# Mutating a nanobody against a DUF4920 domain protein

A loop tyrosine, followed closely by two phenylalanines, marked the site on this target, a DUF4920 domain-containing protein from Gammaproteobacteria.

Target sequence: MNPRILTGLLAAAFLTNAALADDAVIRLSEPVSTTETHEDFGTELPESDTLHSLGSAISKLDQLTGQSLLIETEIQQVCQKKGCFFIARDGDAVARVRFQDYGFFIPTDSAGKTVKLAGTLERVELTPEQSAHFAEDLGQDAEAGGMAEFEYQIMATSVRIPRA

Starting nanobody: QVQLQESGGGLVQAGGSLRLSCAASRSIPSIISENWYRQPPGMQRELVATITGGGNTNYADSVKGRFTISRDRARNTVYLQMNSLKPEDTGVYYCNAFVAVNGPYKQEDYWGQGTQVTVSS

Predicted starting complex, target first:
């Protein structure tokens, strides 16, 4: 009997490693400001006379191009590997929120929170491959959302996240 | 493909210092973060230090104040300065680059082969 063949297959106990998928919260950036009610990531959230909803900002995009905006929105989904982007939602309005220069990340357990952010909003054309990733990031079947030709992106410099 | 190569590991007495280097085979565009991980004997790999594309750093609590991550863009190299070493710091140290590879829509990890650090009592 050649034992090298049989013993090699028993190492398939690697199945136990898959069962231990990590659910831990990842926080790769320290907040720059912390109060009892919130944490600011990136820069401290600037003051503004005008607070936009995500939907309102998108509807006014042509007027607002190039301006840093204060936007209130819900976080639908956070990049689980590092917290290096999130998907914002306001009803049917959706945007990908990126962080300027990858200068900061947000906690990976931030989904479901209503946040304020400061950033610039733009419409970005998608390739077919990028359209498929867009649908996946929204939690949609690629067929249902895979033909989107555009997405909205926010390049954020500050995100204020409630502590509770 | 980008290849990462660690160097600078070795045997050192407790209280000593080492500097690890992680050289990339070419410039890496669109870096999300560069990271050092370690795998202590018989344990799972753990994150030790992070430097984001924009230069923000973060450290595991066990190494804060003793370890410093830094980047030299001209040399495509990331460093881990390790001071006041303890036997608990013993393990294989891996560098990692987490990069964006289709604008913001796809992310990939690049890993080095690892370098052994052994801290004797």
């Amino acid at each position: 009997m050649n034992p090298r063949i049989l013993t090699g297959l028993l190492a398939a106990a690697f199945l136990t490693n898959a069962a231990l998928a990590d659910d831990a919260v990842i926080r790769l950036s320290e907040p720059v400001s912390t109060t009892e009610t919130h944490e600011d990531f990136g820069t401290e959230l600037p003051e503004s006379d005008t607070l936009h909803s995500l939907g309102s900002a998108i509807s006014k995009l042509d007027q607002l191009t190039g301006q840093s905006l204060l936007i209130e929105t819900e976080i639908q989904q956070v990049c689980q590997k590092k917290g290096c982007f999130f998907i914002a939602r306001d009803g049917d309005a959706v945007a990908r929120v990126r962080f300027q220069d990858y200068g900061f990340f947000i906690p990976t357990d931030s989904a479901g929170k209503t946040v304020k952010l400061a950033g610039t909003l733009e419409r970005v054309e998608l390739t077919p491959e990028q359209s498929a990733h867009f649908a996946e990031d929204l939690g949609q079947d690629a067929e249902a959302g895979g033909m989107a030709e555009f997405e909205y992106q926010i390049m954020a410099t500050s995100v204020r996240i409630p502590r509770a | 493909q980008v290849q990462l190569q660690e160097s600078g590991g070795g045997l050192v007495q407790a209280g000593g210092s080492l500097r690890l280097s992680c050289a990339a085979s070419r410039s890496i565009p669109s870096i999300i973060s560069e990271n050092w991980y370690r795998q202590p004997p018989g344990m799972q790999r753990e994150l030790v230090a992070t430097i984001t594309g924009g230069g923000n750093t973060n450290y595991a609590d066990s190494v804060k104040g003793r370890f410093t991550i830094s980047r030299d863009r001209a040399r495509n190299t990331v460093y881990l300065q390790m001071n006041s070493l303890k036997p608990e710091d013993t393990g294989v140290y891996y560098c990692n680059a987490f990069v964006a590879v289709n604008g913001p829509y796809k992310q990939e990890d690049y890993w080095g082969q690892g370098t052994q650090v052994t801290v004797s009592s």

All structures were predicted, and every binding outcome was computed from their interfaces, not measured. Residues were numbered sequentially along each chain, not by an antibody scheme. Each candidate was made from the current lead, initially the starting nanobody, and only binder residues were mutated.

## Candidate 1

The mutations were threonine 52 to asparagine in CDR2 and glutamate 108 to arginine in CDR3. Thr52 had hydrogen-bonded to the target's Tyr102 backbone and rested against its Phe105, while Glu108 had no lasting contact.

The pair was predicted to weaken binding greatly. Asn52 kept both contacts and also engaged target Gly103, and Arg108 found no steady partner, so the contacts did not explain the loss.

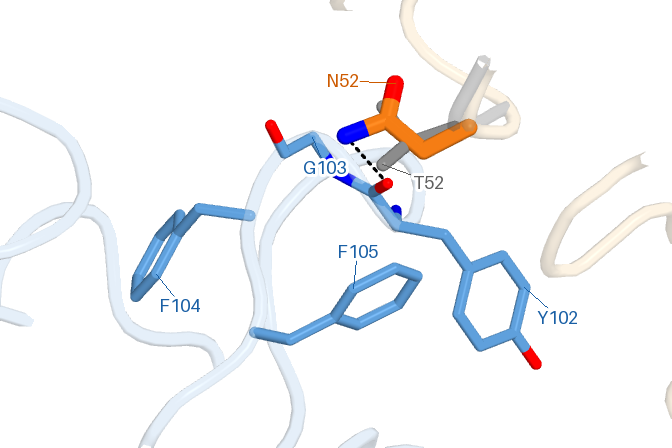
Threonine 52 to asparagine near target Tyr102, Gly103 and Phe105, with the old side chain gray, the new one orange and target residues blue. Only one of the repeated predictions is pictured each time, with dashes for its possible hydrogen bonds; only those that persist from model to model count as bonds in the text.

## Candidate 2

Two CDR1 mutations, isoleucine 32 to tryptophan and serine 33 to tyrosine, came together. Both old residues had touched target Phe105, and Ile32 also met Cys84 and Tyr102.

Predicted binding weakened sharply, and the nanobody could not be placed reliably. Two bulky rings may have crowded this patch.

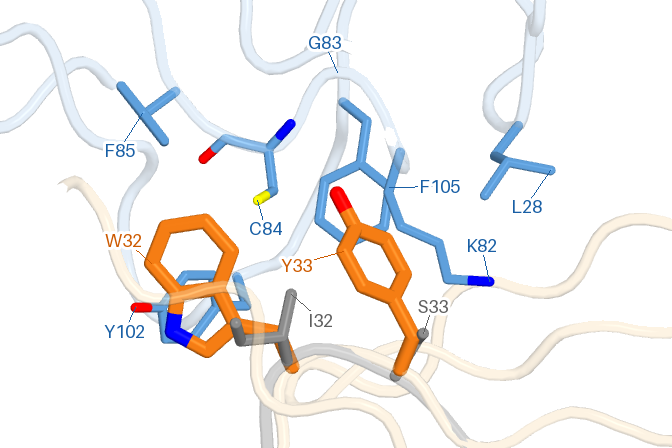
Isoleucine 32 to tryptophan and serine 33 to tyrosine, overlaid on the current lead's pose near target Cys84, Tyr102 and Phe105.

## Candidate 3

Serine 33 to asparagine was paired with asparagine 102 to arginine in CDR3. Ser33 had lain against target Phe105, and binder Asn102 had hydrogen-bonded to target Gln130.

This was predicted to weaken binding substantially. Asn33 still touched Phe105, while Arg102 formed a salt bridge with target Glu129 in place of the Gln130 bond. That trade may have been poor, though neither mutation was isolated.

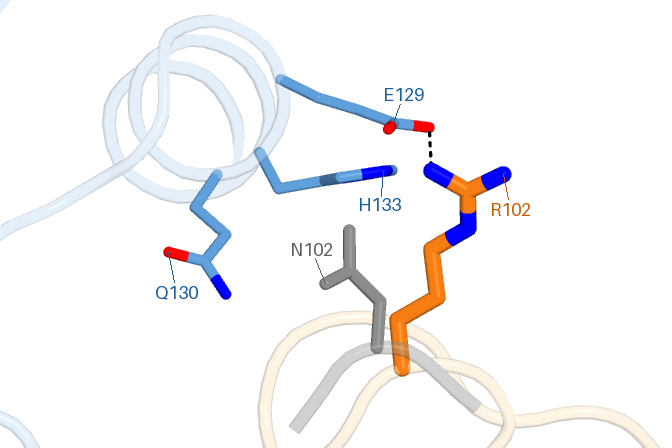
Asparagine 102 to arginine beside target Glu129, Gln130 and His133.

## Candidate 4

This candidate combined isoleucine 32 to proline with threonine 52 to aspartate. Ile32 had touched target Cys84, Tyr102 and Phe105, and Thr52 had engaged the last two.

Modelled binding became much weaker. Pro32 lost Cys84, Asp52 touched only target Gly103, and binder Gly54 lost its backbone bonds to target Asp101 and Tyr102. Disturbing that backbone pairing probably outweighed the contacts gained by binder Asn58 and Phe98.

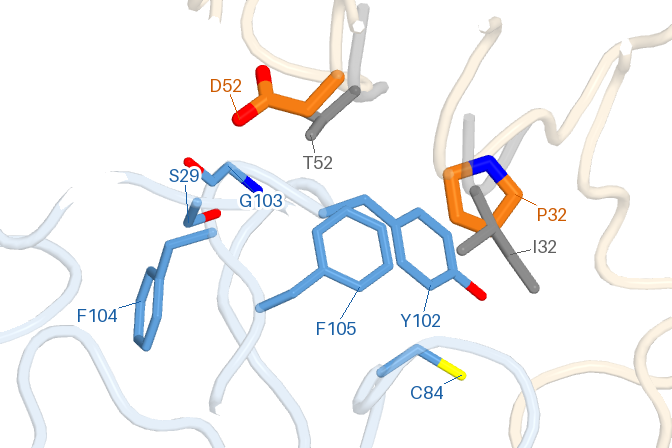
Threonine 52 to aspartate and isoleucine 32 to proline near target Cys84, Tyr102, Gly103 and Phe105.

## Candidate 5

CDR3 received tyrosine 105 to asparagine and aspartate 109 to glutamate. Tyr105 had nestled among target Arg96, Leu126, Gln130, His133 and Glu151, hydrogen-bonding to Glu151 and Gln153. Asp109 had formed a salt bridge with target Lys81.

Together they were predicted to weaken binding markedly. Asn105 reached only Arg96, Gln130 and His133, and Glu109 switched to target Lys82. New contacts elsewhere in CDR3 apparently could not make up for these changes.

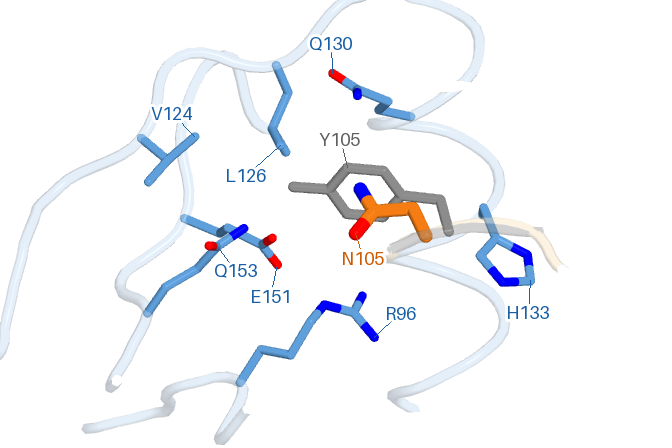
Tyrosine 105 to asparagine among target Arg96, Gln130, His133 and Glu151.

## Candidate 6

Threonine 52 to valine and tyrosine 105 to leucine replaced residues that had hydrogen-bonded to the target, the first at the Tyr102 backbone and the second at Glu151 and Gln153.

The prediction was far weaker binding, with no dependable placement of the nanobody. Neither new side chain could form hydrogen bonds, a plausible cause.

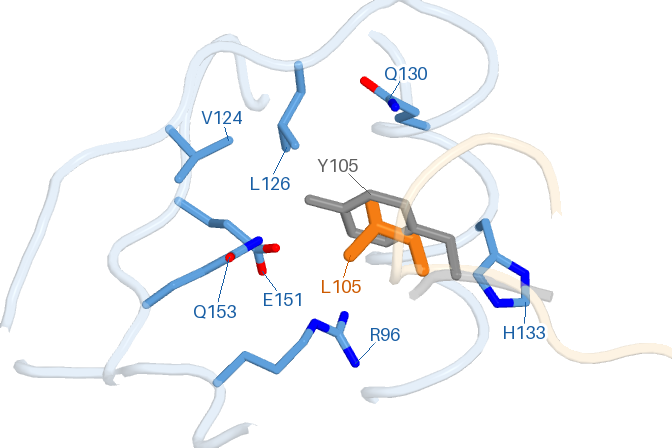
Tyrosine 105 to leucine near target Leu126, Glu151 and Gln153.

## Candidate 7

Glycine 54 to glutamate in CDR2 accompanied asparagine 102 to serine. Gly54 had paired with the backbone of target Asp101 and Tyr102, and binder Asn102 had bonded to target Gln130.

Binding was predicted to weaken severely, and no trustworthy complex emerged. Glutamate might have strained a backbone shape suited to glycine, or repelled Asp101.

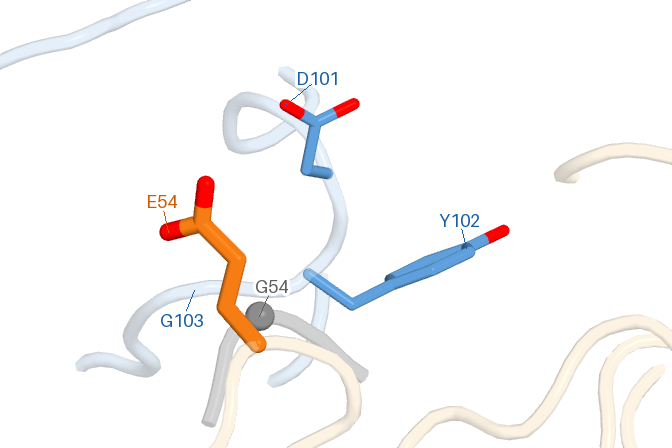
Glycine 54 to glutamate beside target Asp101, Tyr102 and Gly103.

## Candidate 8

The CDR3 mutations were phenylalanine 98 to tyrosine and lysine 106 to glutamate. Phe98 had rested on target Lys81 and Lys82, while Lys106 only grazed target His133.

The pair was predicted to strengthen binding, and this candidate became the current lead. Tyr98 kept both lysine contacts. Glu106 pressed against His133 and hydrogen-bonded to it, despite the nearby negative charge of target Glu129. That bond may have helped, but the two mutations' effects could not be separated.

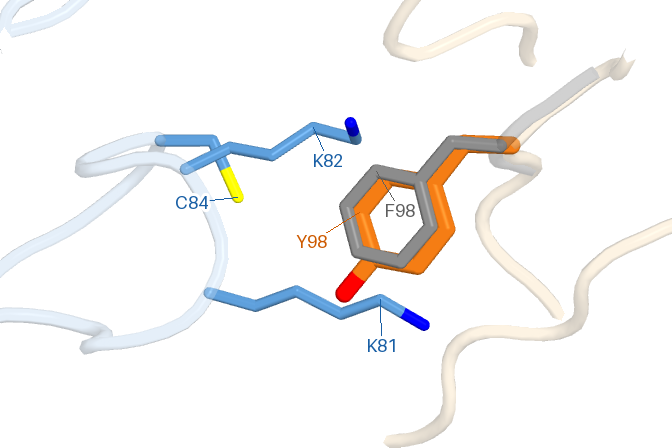
Phenylalanine 98 to tyrosine near target Lys81, Lys82 and Cys84.

## Candidate 9

A single mutation, aspartate 109 to arginine, changed the salt-bridge partner of target Lys81.

It was predicted to weaken binding greatly. Arg109 put a positive charge beside Lys81, and the binder's framework Tyr37 lost its hydrogen bond to target Lys82. Turning attraction into repulsion was the likely cause.

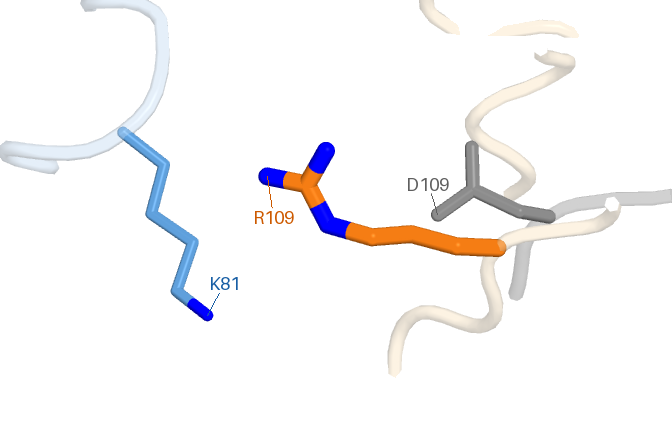
Aspartate 109 to arginine beside target Lys81.

## Candidate 10

Glycine 53 to asparagine in CDR2 came with asparagine 102 to lysine. Gly53 had bonded backbone to backbone with target Tyr102, and binder Asn102 had bonded to target Gln130.

Computed binding weakened considerably. Asn53 bonded to the target's Asp101 backbone instead, and Lys102 paired with target Glu129. Binder Thr52, Gly54 and Glu106 each lost a hydrogen bond, suggesting a poorer fit for both loops.

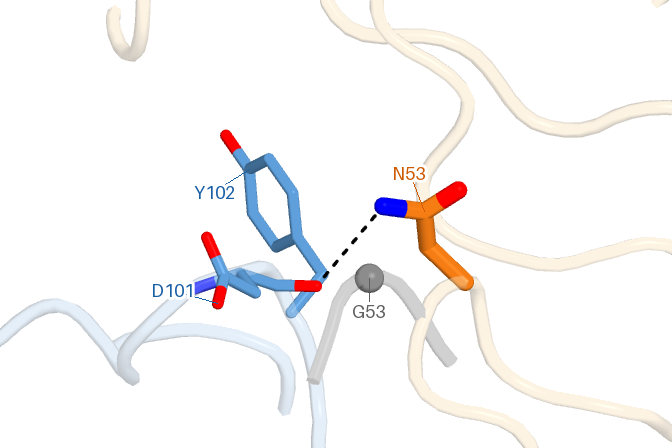
Glycine 53 to asparagine near target Asp101 and Tyr102.

## Candidate 11

Threonine 52 to asparagine was made alone. In the current lead, Thr52 had bonded to the backbone of target Tyr102 and Gly103 and touched Phe105.

The mutation was predicted to strengthen binding and was carried forward. Asn52 lay against Gly103 and Phe105 and kept the Gly103 bond. Binder Ala100 gained contact with Tyr102, although positions 52 and 54 lost their bonds to it. Closer packing may have explained the gain. In hindsight, Arg108 was the likelier problem in candidate 1, though the backgrounds differed.

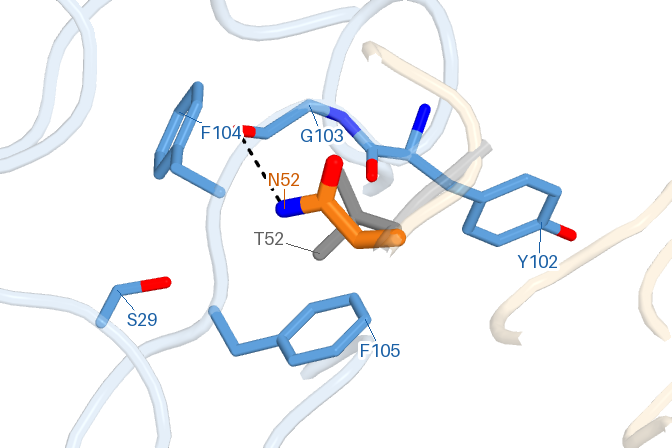
Threonine 52 to asparagine beside target Tyr102, Gly103 and Phe105.

## Candidate 12

Tyrosine 105 to threonine replaced the ring that had sat between target Arg96, Leu126, Gln130 and His133 and bonded to Glu151 and Gln153.

This was predicted to weaken binding. Thr105 touched only Arg96 and Gln130, and binder Asn102 rearranged its hydrogen bonds. Threonine was probably too short to span the pocket.

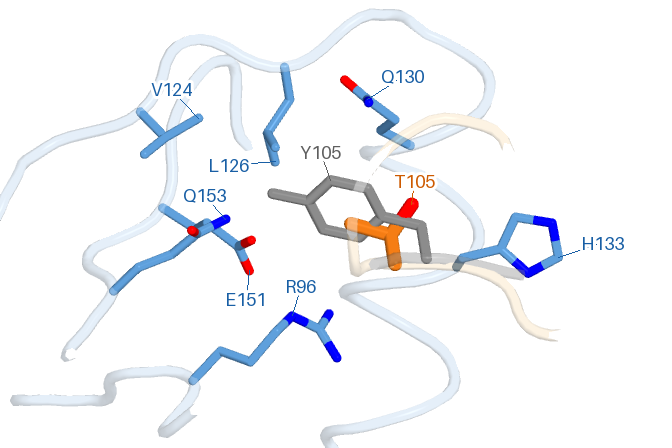
Tyrosine 105 to threonine among target Arg96, Leu126, Gln130 and Glu151.

## Candidate 13

Tyrosine 105 to asparagine, now on its own, altered the same pocket residue, the partner of target Glu151 and Gln153.

Predicted binding fell steeply. Asn105 hydrogen-bonded to target Arg96 and the Gln130 backbone but missed Leu126, His133, Glu151 and Gln153. A small polar group seemed a poor substitute for the ring and its hydroxyl.

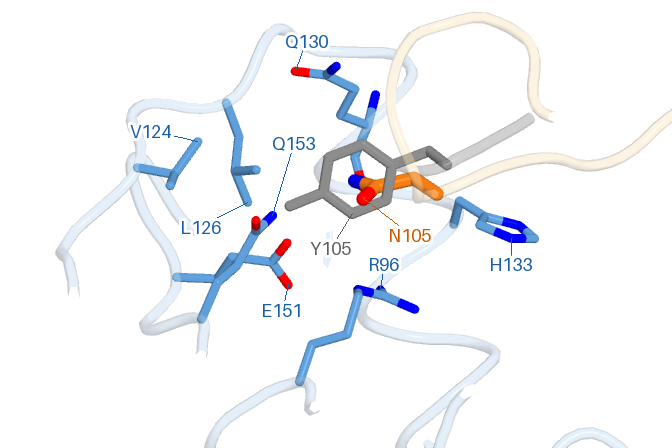
Tyrosine 105 to asparagine near target Arg96, Gln130, Glu151 and Gln153.

## Candidate 14

Tyrosine 98 to histidine was combined with tyrosine 105 to leucine. Tyr98 had leaned on target Lys81 and Lys82, and Tyr105 had filled the pocket by target Glu151.

These mutations were predicted to weaken binding substantially. His98 traded that packing for a hydrogen bond to Lys82. Leu105 retained much of its packing but lost target His133 and the bonds to Glu151 and Gln153, and binder Tyr37 and Asn102 also lost bonds. These losses apparently outweighed new contacts with target Leu28 and Lys82.

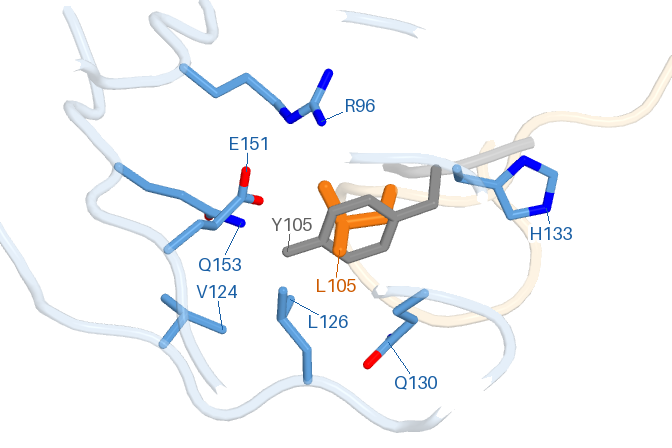
Tyrosine 105 to leucine among target Arg96, Leu126, Gln130 and Glu151.

## Candidate 15

The mutations were asparagine 35 to serine in CDR1 and threonine 50 to methionine in CDR2. Asn35 had only brushed target Lys82, and Thr50 had scarcely reached target Leu28.

Binding was predicted to strengthen, and both were kept. Ser35 stayed marginal, while Met50 settled against target Leu28 and Phe105. Binder Asn58 gained a bond to the Leu28 backbone, Ser33 moved from Phe105 to Lys82, and Tyr37 lost its Lys82 bond. The longer nonpolar side chain plausibly filled a gap, although it was never tested alone.

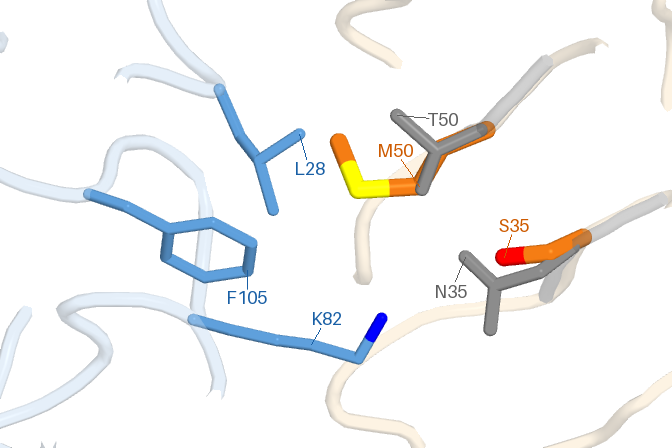
Threonine 50 to methionine and asparagine 35 to serine near target Leu28, Lys82 and Phe105.

## The resulting design

Candidate 15 was the best overall and was predicted to bind far more strongly than the starting nanobody. It carried Ser35, Met50, Asn52, Tyr98 and Glu106.

Final sequence: QVQLQESGGGLVQAGGSLRLSCAASRSIPSIISESWYRQPPGMQRELVAMINGGGNTNYADSVKGRFTISRDRARNTVYLQMNSLKPEDTGVYYCNAYVAVNGPYEQEDYWGQGTQVTVSS

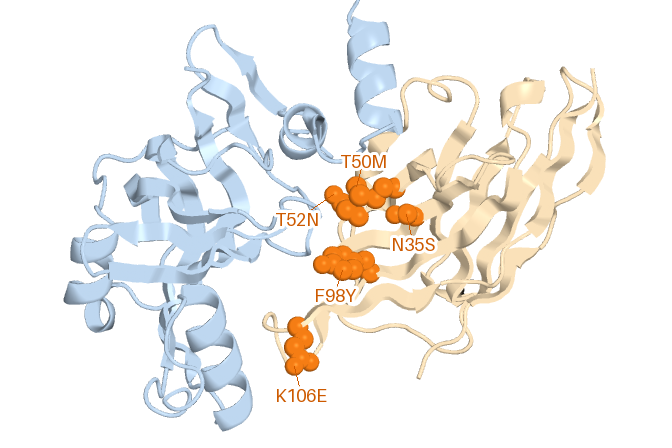
The whole final complex, with the target pale blue, the binder pale orange and side chains differing from the start as orange spheres.

## What the predictions favored

In CDR3, the predictions favored tyrosine at 105, whose ring filled the pocket while reaching target Glu151 and Gln153. They also favored aspartate at 109 opposite target Lys81. Tyrosine at 98 against the target's lysines and glutamate at 106 beside its His133 were supported as a pair.

Around the target's aromatic loop, the preferred binder had isoleucine at 32, asparagine at 52 and glycines at 53 and 54 for backbone pairing. Methionine at 50, introduced with serine at 35, bridged target Leu28 and Phe105.

The clearest things to avoid were a smaller side chain at binder position 105 and a positive charge at 109. On evidence from paired mutations only, the predictions also disfavored bulky rings at 32 and 33, arginine at 108, and replacing Asn102 or the glycines at 53 and 54.